The target was a PIN domain-containing protein from Streptomycetaceae.

Target sequence: MIILDTSAVTALASGHKALNALAVNVTASGDRLLVPALCLAQAEADHSGASRAVLGYPCTEVEPLGQIDAPAVGTMFRDGYGGIDTCHALYTALRRTGTGGMPILLTDDENRYPPGILAIGIDTPGMLGFH

Starting minibinder sequence: MSKEFEKLIKEIYKFLKNSKKISPEELQKIILDFIKEIIIYVLFSPSKEIIREAIKAVKKLKKFAKKKGGNYLLQQVLKNALNYLKKLLKR

Modelled complex:
Amino acid sequence: MIILDTSAVTALASGHKALNALAVNVTASGDRLLVPALCLAQAEADHSGASRAVLGYPCTEVEPLGQIDAPAVGTMFRDGYGGIDTCHALYTALRRTGTGGMPILLTDDENRYPPGILAIGIDTPGMLGFH
Amino acid sequence: MSKEFEKLIKEIYKFLKNSKKISPEELQKIILDFIKEIIIYVLFSPSKEIIREAIKAVKKLKKFAKKKGGNYLLQQVLKNALNYLKKLLKR
């Protein structure tokens, strides 16, 4: 399972080569691109039409901000874990890890997330080498 | 198997063989970087051969991290990475 934060959503919507290639491979491998709702909202606020572009990929799925999730994300935001969209991405990764998965979080800045989260920079040499 | 993936595997085995005194923070960074590179190769070039080699490498990294006293978070990431790769192999 792969999670896109706001920066990765924006990059995919804008035609980022490695992320476009990844979306093709994710569809073929049967994995999913999970988009936290607050990251999608922030990306659309930043760039009109970004949500439509990203959700056009068959492998994308929105992670909702439900009744239990919203207070938890709000608490993380109050505690200084980052912007509220970053908090939703981090919360999603933590929750999915707790259910026995290994979420892979794609971001433009791996340092945004604690080291227990497998965050991969979309512009690292490894990612750029596969486009 | 690509030459770049073979080079990554050789770098991992060289690290495991030639490891010196390493701080817990440095151990975590190096092993997490290796896991990230393995995952990238598997996501972009998934073949049973690559996935089998990735599983071997992650098993060795997991054993090494346990031997060197890697913290609970590093141990959990290695366990989860191994389980993920094993699931991919069965598909």

All structures and changes in binding described here were computed, and none was measured.

## Step 1: Position 44

Under p.Phe44Glu, the binder's predicted affinity moved downward. Phe44, in binder helix 2, had rested against target Ala21, Leu22, Met127 and Phe130, with a backbone hydrogen bond to Asn25. The variant could not be placed reliably, plausibly because this nonpolar patch offered nothing to repay the cost of stripping water from a carboxylate.

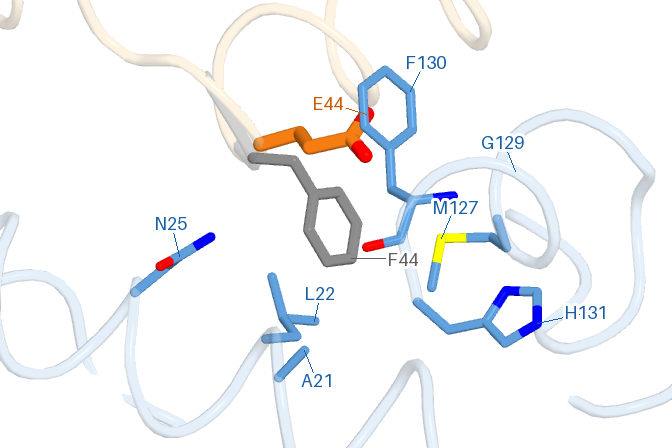
p.Phe44Glu overlaid on the parent's pose near target Leu22, Met127 and Phe130, with the old side chain gray, the new one orange and target residues blue. The close-ups each come from a single predicted structure, whose polar contacts are dashed; the text counts only contacts that most of the models share.

## Step 2: Positions 43, 44 and 73

Seemingly, the p.Leu43Ala+p.Phe44Tyr+p.Leu73Tyr variant's predicted affinity was lower than the parent's. Binder Leu43 had contacted target Ile2, Leu22 and Ile104, while Leu73, in helix 4, had only grazed target Gly116. No dependable pose emerged. Shortening Leu43 or adding a hydroxyl to Phe44 might have spoiled the hydrophobic fit, but the edits could not be judged separately.

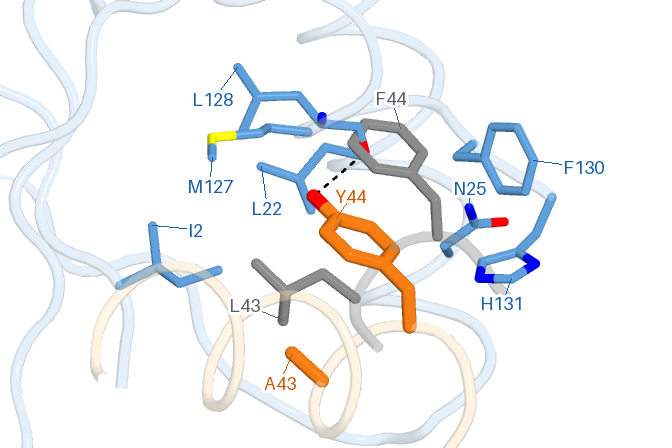
p.Leu43Ala and p.Phe44Tyr near target Ile2, Leu22, Met127 and Phe130.

## Step 3: Positions 36, 80 and 91

Predicted binding with p.Lys36Leu+p.Asn80His+p.Arg91Leu worsened. Binder Lys36 had formed a salt bridge with target Glu110 and a hydrogen bond to the Ala119 backbone. Binder Asn80 had touched target Met102, and the terminal Arg91 had hydrogen-bonded to the backbone of target Ser29. The variant's pose was uncertain. Leucine side chains can make none of those polar bonds, which may explain the decline without singling out one edit.

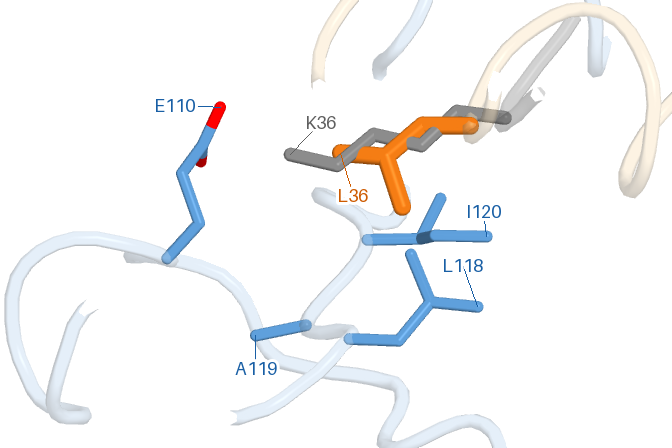
p.Lys36Leu near target Glu110, Ala119 and Ile120.

## Step 4: Position 39

The p.Ile39Glu variant probably bound the target worse, according to the prediction. Ile39, in binder helix 2, had nestled against target Ile104 and Ile120. Glutamate left no reliable pose, suggesting that these hydrocarbon side chains were poor neighbours for a charge.

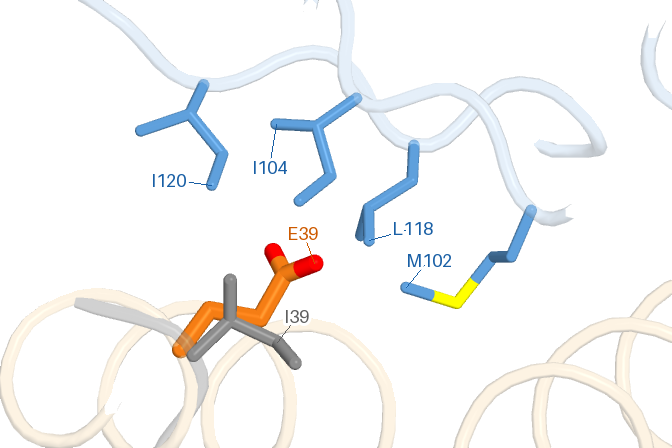
p.Ile39Glu overlaid on the parent's pose near target Ile104 and Ile120.

## Step 5: Position 4

The p.Glu4Ala variant was expected to bind about as well as the parent. Neither residue at this site in binder helix 1 made lasting contact with the target. The starting design remained the parent.

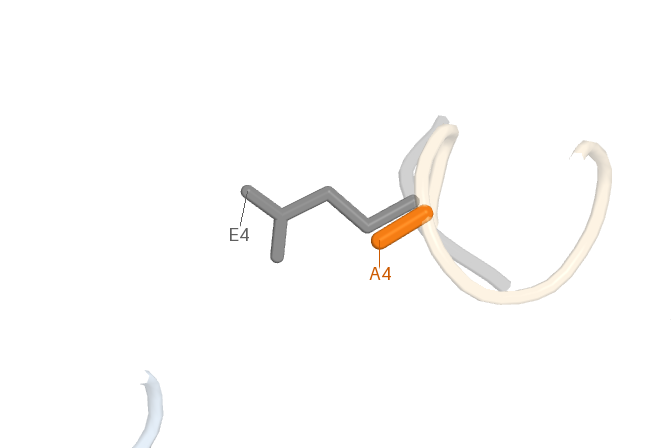
p.Glu4Ala, with no target residue close enough to draw.

## Step 6: Position 73

Under p.Leu73Pro, predicted affinity rose. Where leucine had brushed target Gly116, proline settled against target Pro115, although binder Tyr84 lost contact with target Met102. Proline usually disrupts the middle of a helix but can suit its beginning, and here, early in helix 4, its compact ring may have fitted the target loop. This variant became the parent.

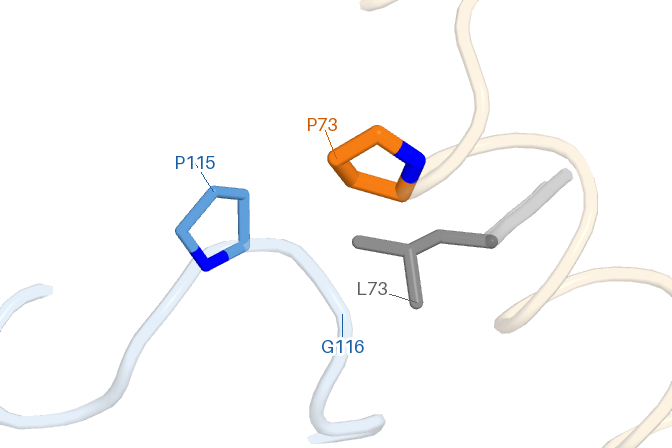
p.Leu73Pro beside target Pro115 and Gly116.

## Step 7: Position 77

The p.Val77Leu variant's computed affinity appeared about the same as the parent's. Val77, in binder helix 4, had lain against target Gly116 and Leu118, whereas leucine only skimmed Met102. Binder Lys36, Ile39 and Leu43 gained contacts with target Leu118, Met102 and Ile104, respectively, but Lys36 lost its packing against target Glu110 and Pro73 left target Pro115. Gains and losses perhaps cancelled, and the edit was not kept.

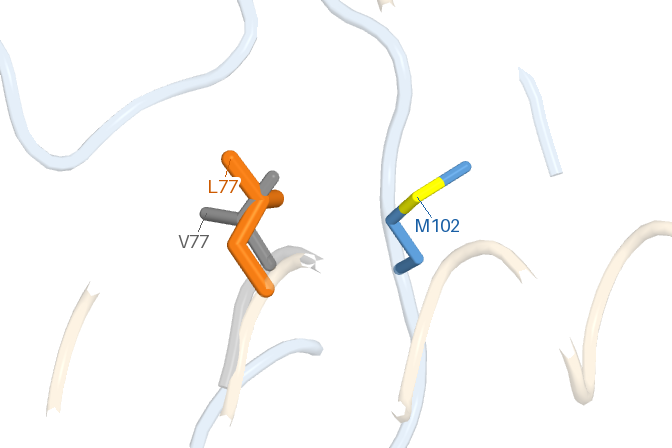
p.Val77Leu near target Met102, with the parent overlaid on the new pose.

## Step 8: Positions 36, 40 and 44

Predicted binding with p.Lys36Arg+p.Ile40Ala+p.Phe44Met improved greatly. All three sites lay in binder helix 2. Arg36 kept contact with target Glu110, though without lysine's salt bridge, and also reached Ile120 and hydrogen-bonded to the Ala119 backbone. Binder Ile40 had spanned target Ile120, Thr124, Gly126, Met127 and Phe130, of which alanine retained only Gly126 and Met127. Binder Met44 kept target Ala18, Met127 and Phe130 but gave up Ala21, Leu22 and Asn25.

Elsewhere, binder Leu32 gained target Pro115, and binder Glu37 gained target Thr124 and Pro125. Reduced bulk may have let the helix seat more closely, although no single edit could be credited. All three were carried forward.

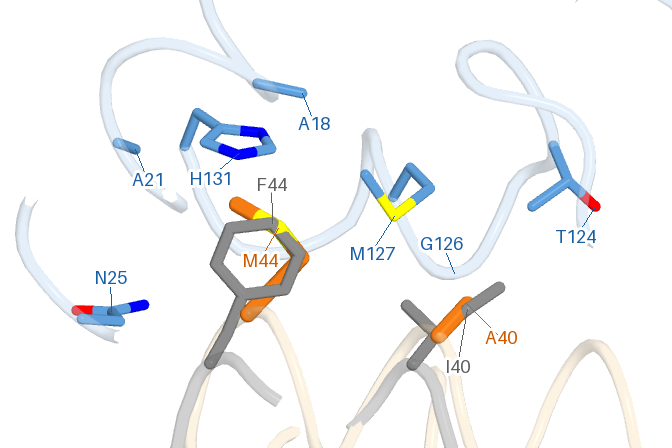
p.Ile40Ala and p.Phe44Met near target Ala18, Gly126 and Met127.

## Step 9: Position 39

The p.Ile39Tyr variant was predicted to bind far worse. Tyrosine kept isoleucine's contacts with target Ile104 and Ile120 and added Leu118. Despite further gains at binder Met44 and Tyr84, binder Arg36 lost target Ile120, and binder Glu37 lost both target Pro125 and a hydrogen bond to the Gly126 backbone. The large ring may have nudged helix 2 out of position.

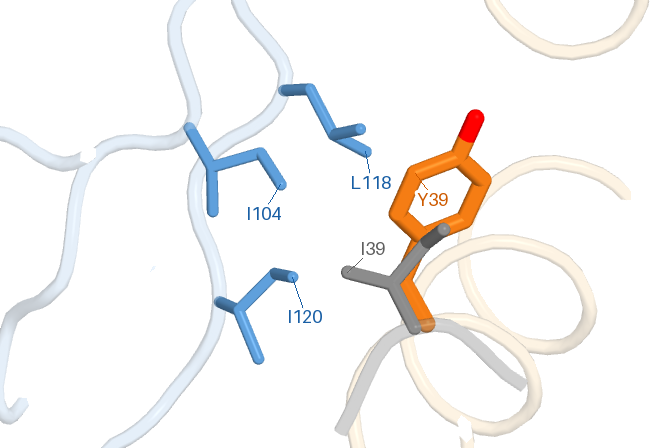
p.Ile39Tyr among target Ile104, Leu118 and Ile120.

## Step 10: Position 80

The p.Asn80Arg variant was expected to bind much less tightly than the parent. Asn80, in binder helix 4, had touched target Met102 and hydrogen-bonded to the Pro103 backbone. Arginine instead reached target Thr97 and the Gly116 backbone. Binder Arg36, Leu43 and Val77 also lost interactions, so the long, charged side chain apparently found new partners at the expense of the surrounding fit.

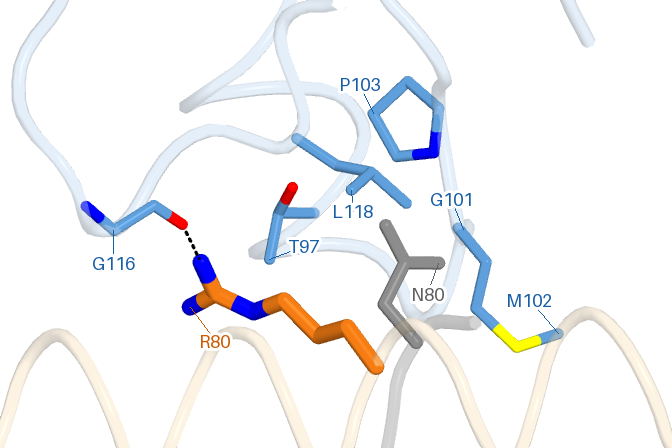
p.Asn80Arg near target Thr97, Met102, Pro103 and Gly116.

## Step 11: Position 84

Under p.Tyr84Met, predicted affinity hardly moved. Methionine preserved this helix 4 site's contact with target Ile104 and added Met102, while binder Leu43 and Asn80 lost interactions elsewhere. An aromatic ring seemed dispensable on this nonpolar surface, but the parent was retained.

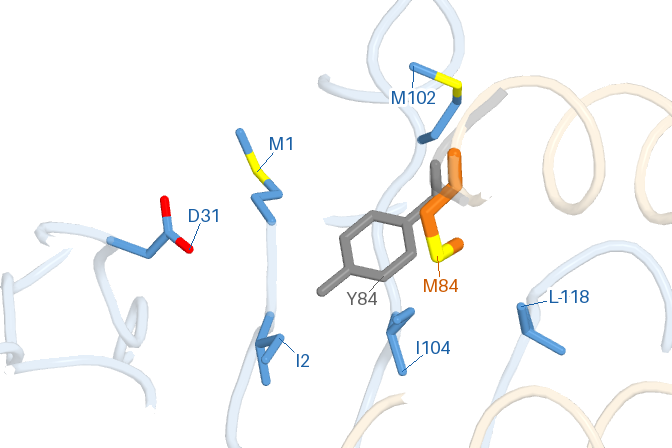
p.Tyr84Met near target Met102 and Ile104.

## Step 12: Position 81

The p.Ala81Tyr variant's modelled affinity appeared lower than the parent's. Ala81, in binder helix 4, had scarcely reached target Leu118. Tyrosine covered target Met102, Pro103, Ile104 and Leu118 and hydrogen-bonded to the Pro103 backbone. However, binder Leu43 lost target Leu22 and Asn25, and binder Met44 lost target Phe130. Extra bulk on helix 4 may have levered the end of helix 2 away.

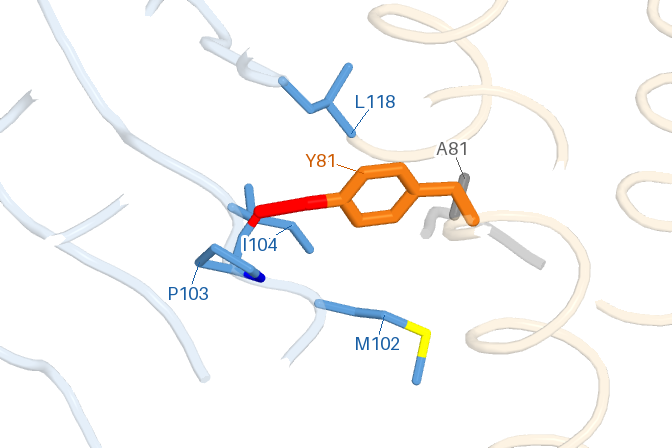
p.Ala81Tyr near target Met102, Pro103, Ile104 and Leu118.

## Step 13: Position 88

Predicted binding with p.Leu88Ile held roughly steady. Neither isomer, late in binder helix 4, consistently touched the target. Binder Met44 lost target Phe130 at no evident cost, and the parent stayed in place.

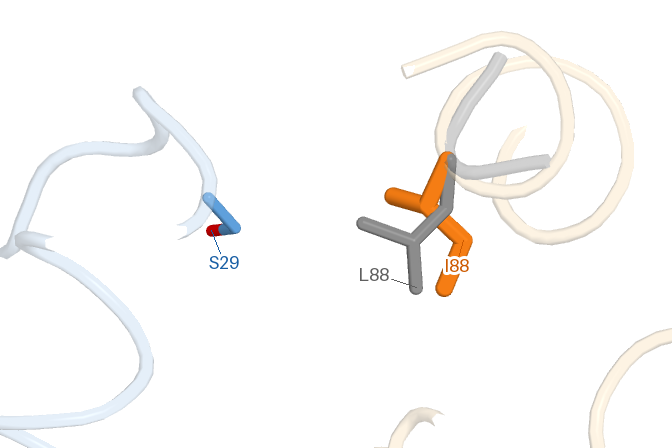
p.Leu88Ile near target Ser29.

## Step 14: Position 40

The p.Ala40Val variant probably bound far worse, by the prediction. Valine kept alanine's contacts with target Gly126 and Met127 and added Thr124, while binder Leu43 and Met44 gained target Ile2 and Leu22, respectively. Yet binder Leu32 and Glu37 lost the contacts acquired in step 8. Glycine's lack of a side chain permits a close approach, which even valine's small branch may have obstructed.

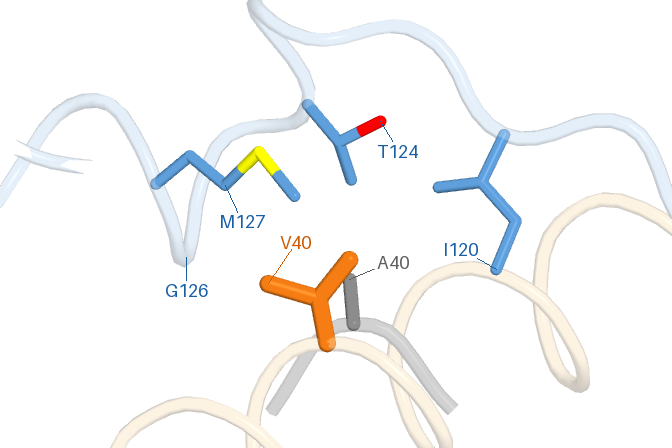
p.Ala40Val near target Thr124, Gly126 and Met127.

## Step 15: Position 40

The p.Ala40Leu variant was expected to bind much less tightly than the parent. Leucine exchanged target Gly126 and Met127 for Ile120. Binder Leu43, Met44 and Pro46 gained contacts, but Leu32 and Glu37 again lost theirs with target Pro115, Thr124 and Pro125. Two larger residues had now produced a similar shift, supporting the inference that this site needed a small one.

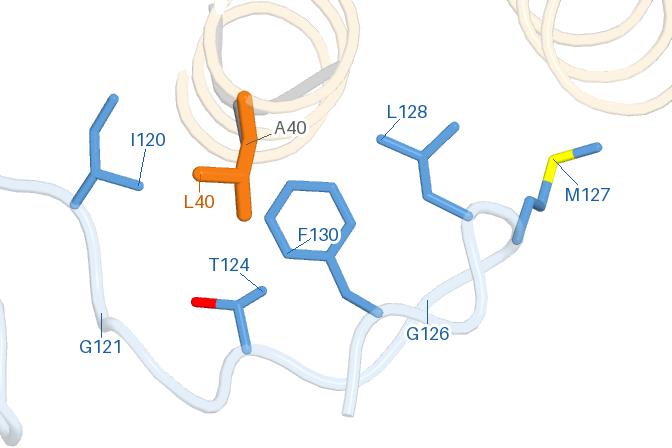
p.Ala40Leu near target Ile120, Gly126 and Met127.

## Step 16: Position 77

Under p.Val77Leu, predicted affinity moved upward. Leucine gave up valine's contact with target Gly116 but this time stayed against Leu118. Binder Ile39 also reached target Leu118, and binder Ala81 and Tyr84 reached target Met102, apparently outweighing losses at binder Leu43 and Asn80. The same edit had been neutral in step 7, so its value seemingly depended on the changes since made in helix 2. It was kept.

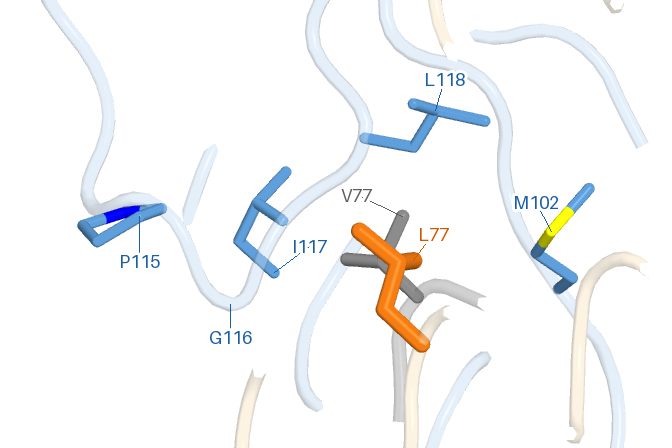
p.Val77Leu near target Met102, Gly116 and Leu118.

## The resulting design

The best design carried p.Lys36Arg+p.Ile40Ala+p.Phe44Met+p.Leu73Pro+p.Val77Leu. It had a confidently modelled interface and was predicted to bind far better than the starting design.

Final sequence: MSKEFEKLIKEIYKFLKNSKKISPEELQKIILDFIREIIAYVLMSPSKEIIREAIKAVKKLKKFAKKKGGNYPLQQLLKNALNYLKKLLKR

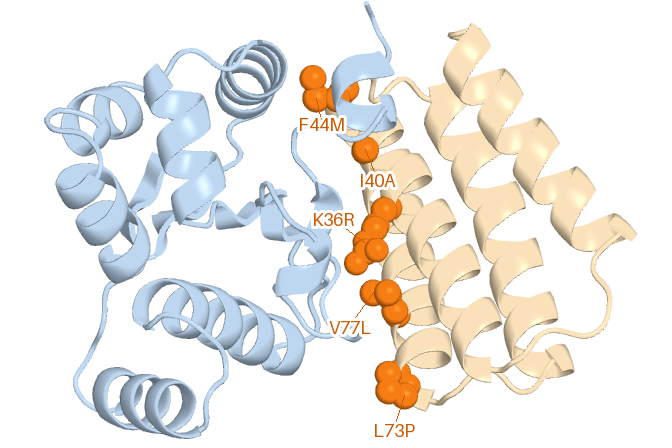
The final complex, with the target pale blue, the binder pale orange and side chains differing from the start as orange spheres.

## What the predictions favored

The predictions favored a closely seated helix 2 with a nonpolar centre. Binder Ile39 lay against target Met102, Ile104, Leu118 and Ile120, Leu43 against target Ile2 and Ile104, and Met44 against target Ala18, Leu22 and Met127. Position 40, facing target Gly126 and Met127, did best with alanine. Polar anchors bordered this core: in the final model, binder Arg36 formed a salt bridge with target Glu110 and bonded to the Ala119 backbone, binder Glu37 hydrogen-bonded to target Thr124 and the Gly126 backbone, and binder Arg91 paired with target Asp31.

On binder helix 4, the predictions favored proline at 73, although it ended without a steady contact, and leucine at 77 against target Leu118. Compact Asn80 and Ala81 suited target Met102, while position 84 accepted tyrosine or methionine.

The changes to avoid were glutamate at binder positions 39 and 44, tyrosine at 39 and 81, arginine at 80, and valine or leucine at 40. A larger side chain often gained contacts of its own while predicted binding fell, so the fit of the whole interface was the better guide.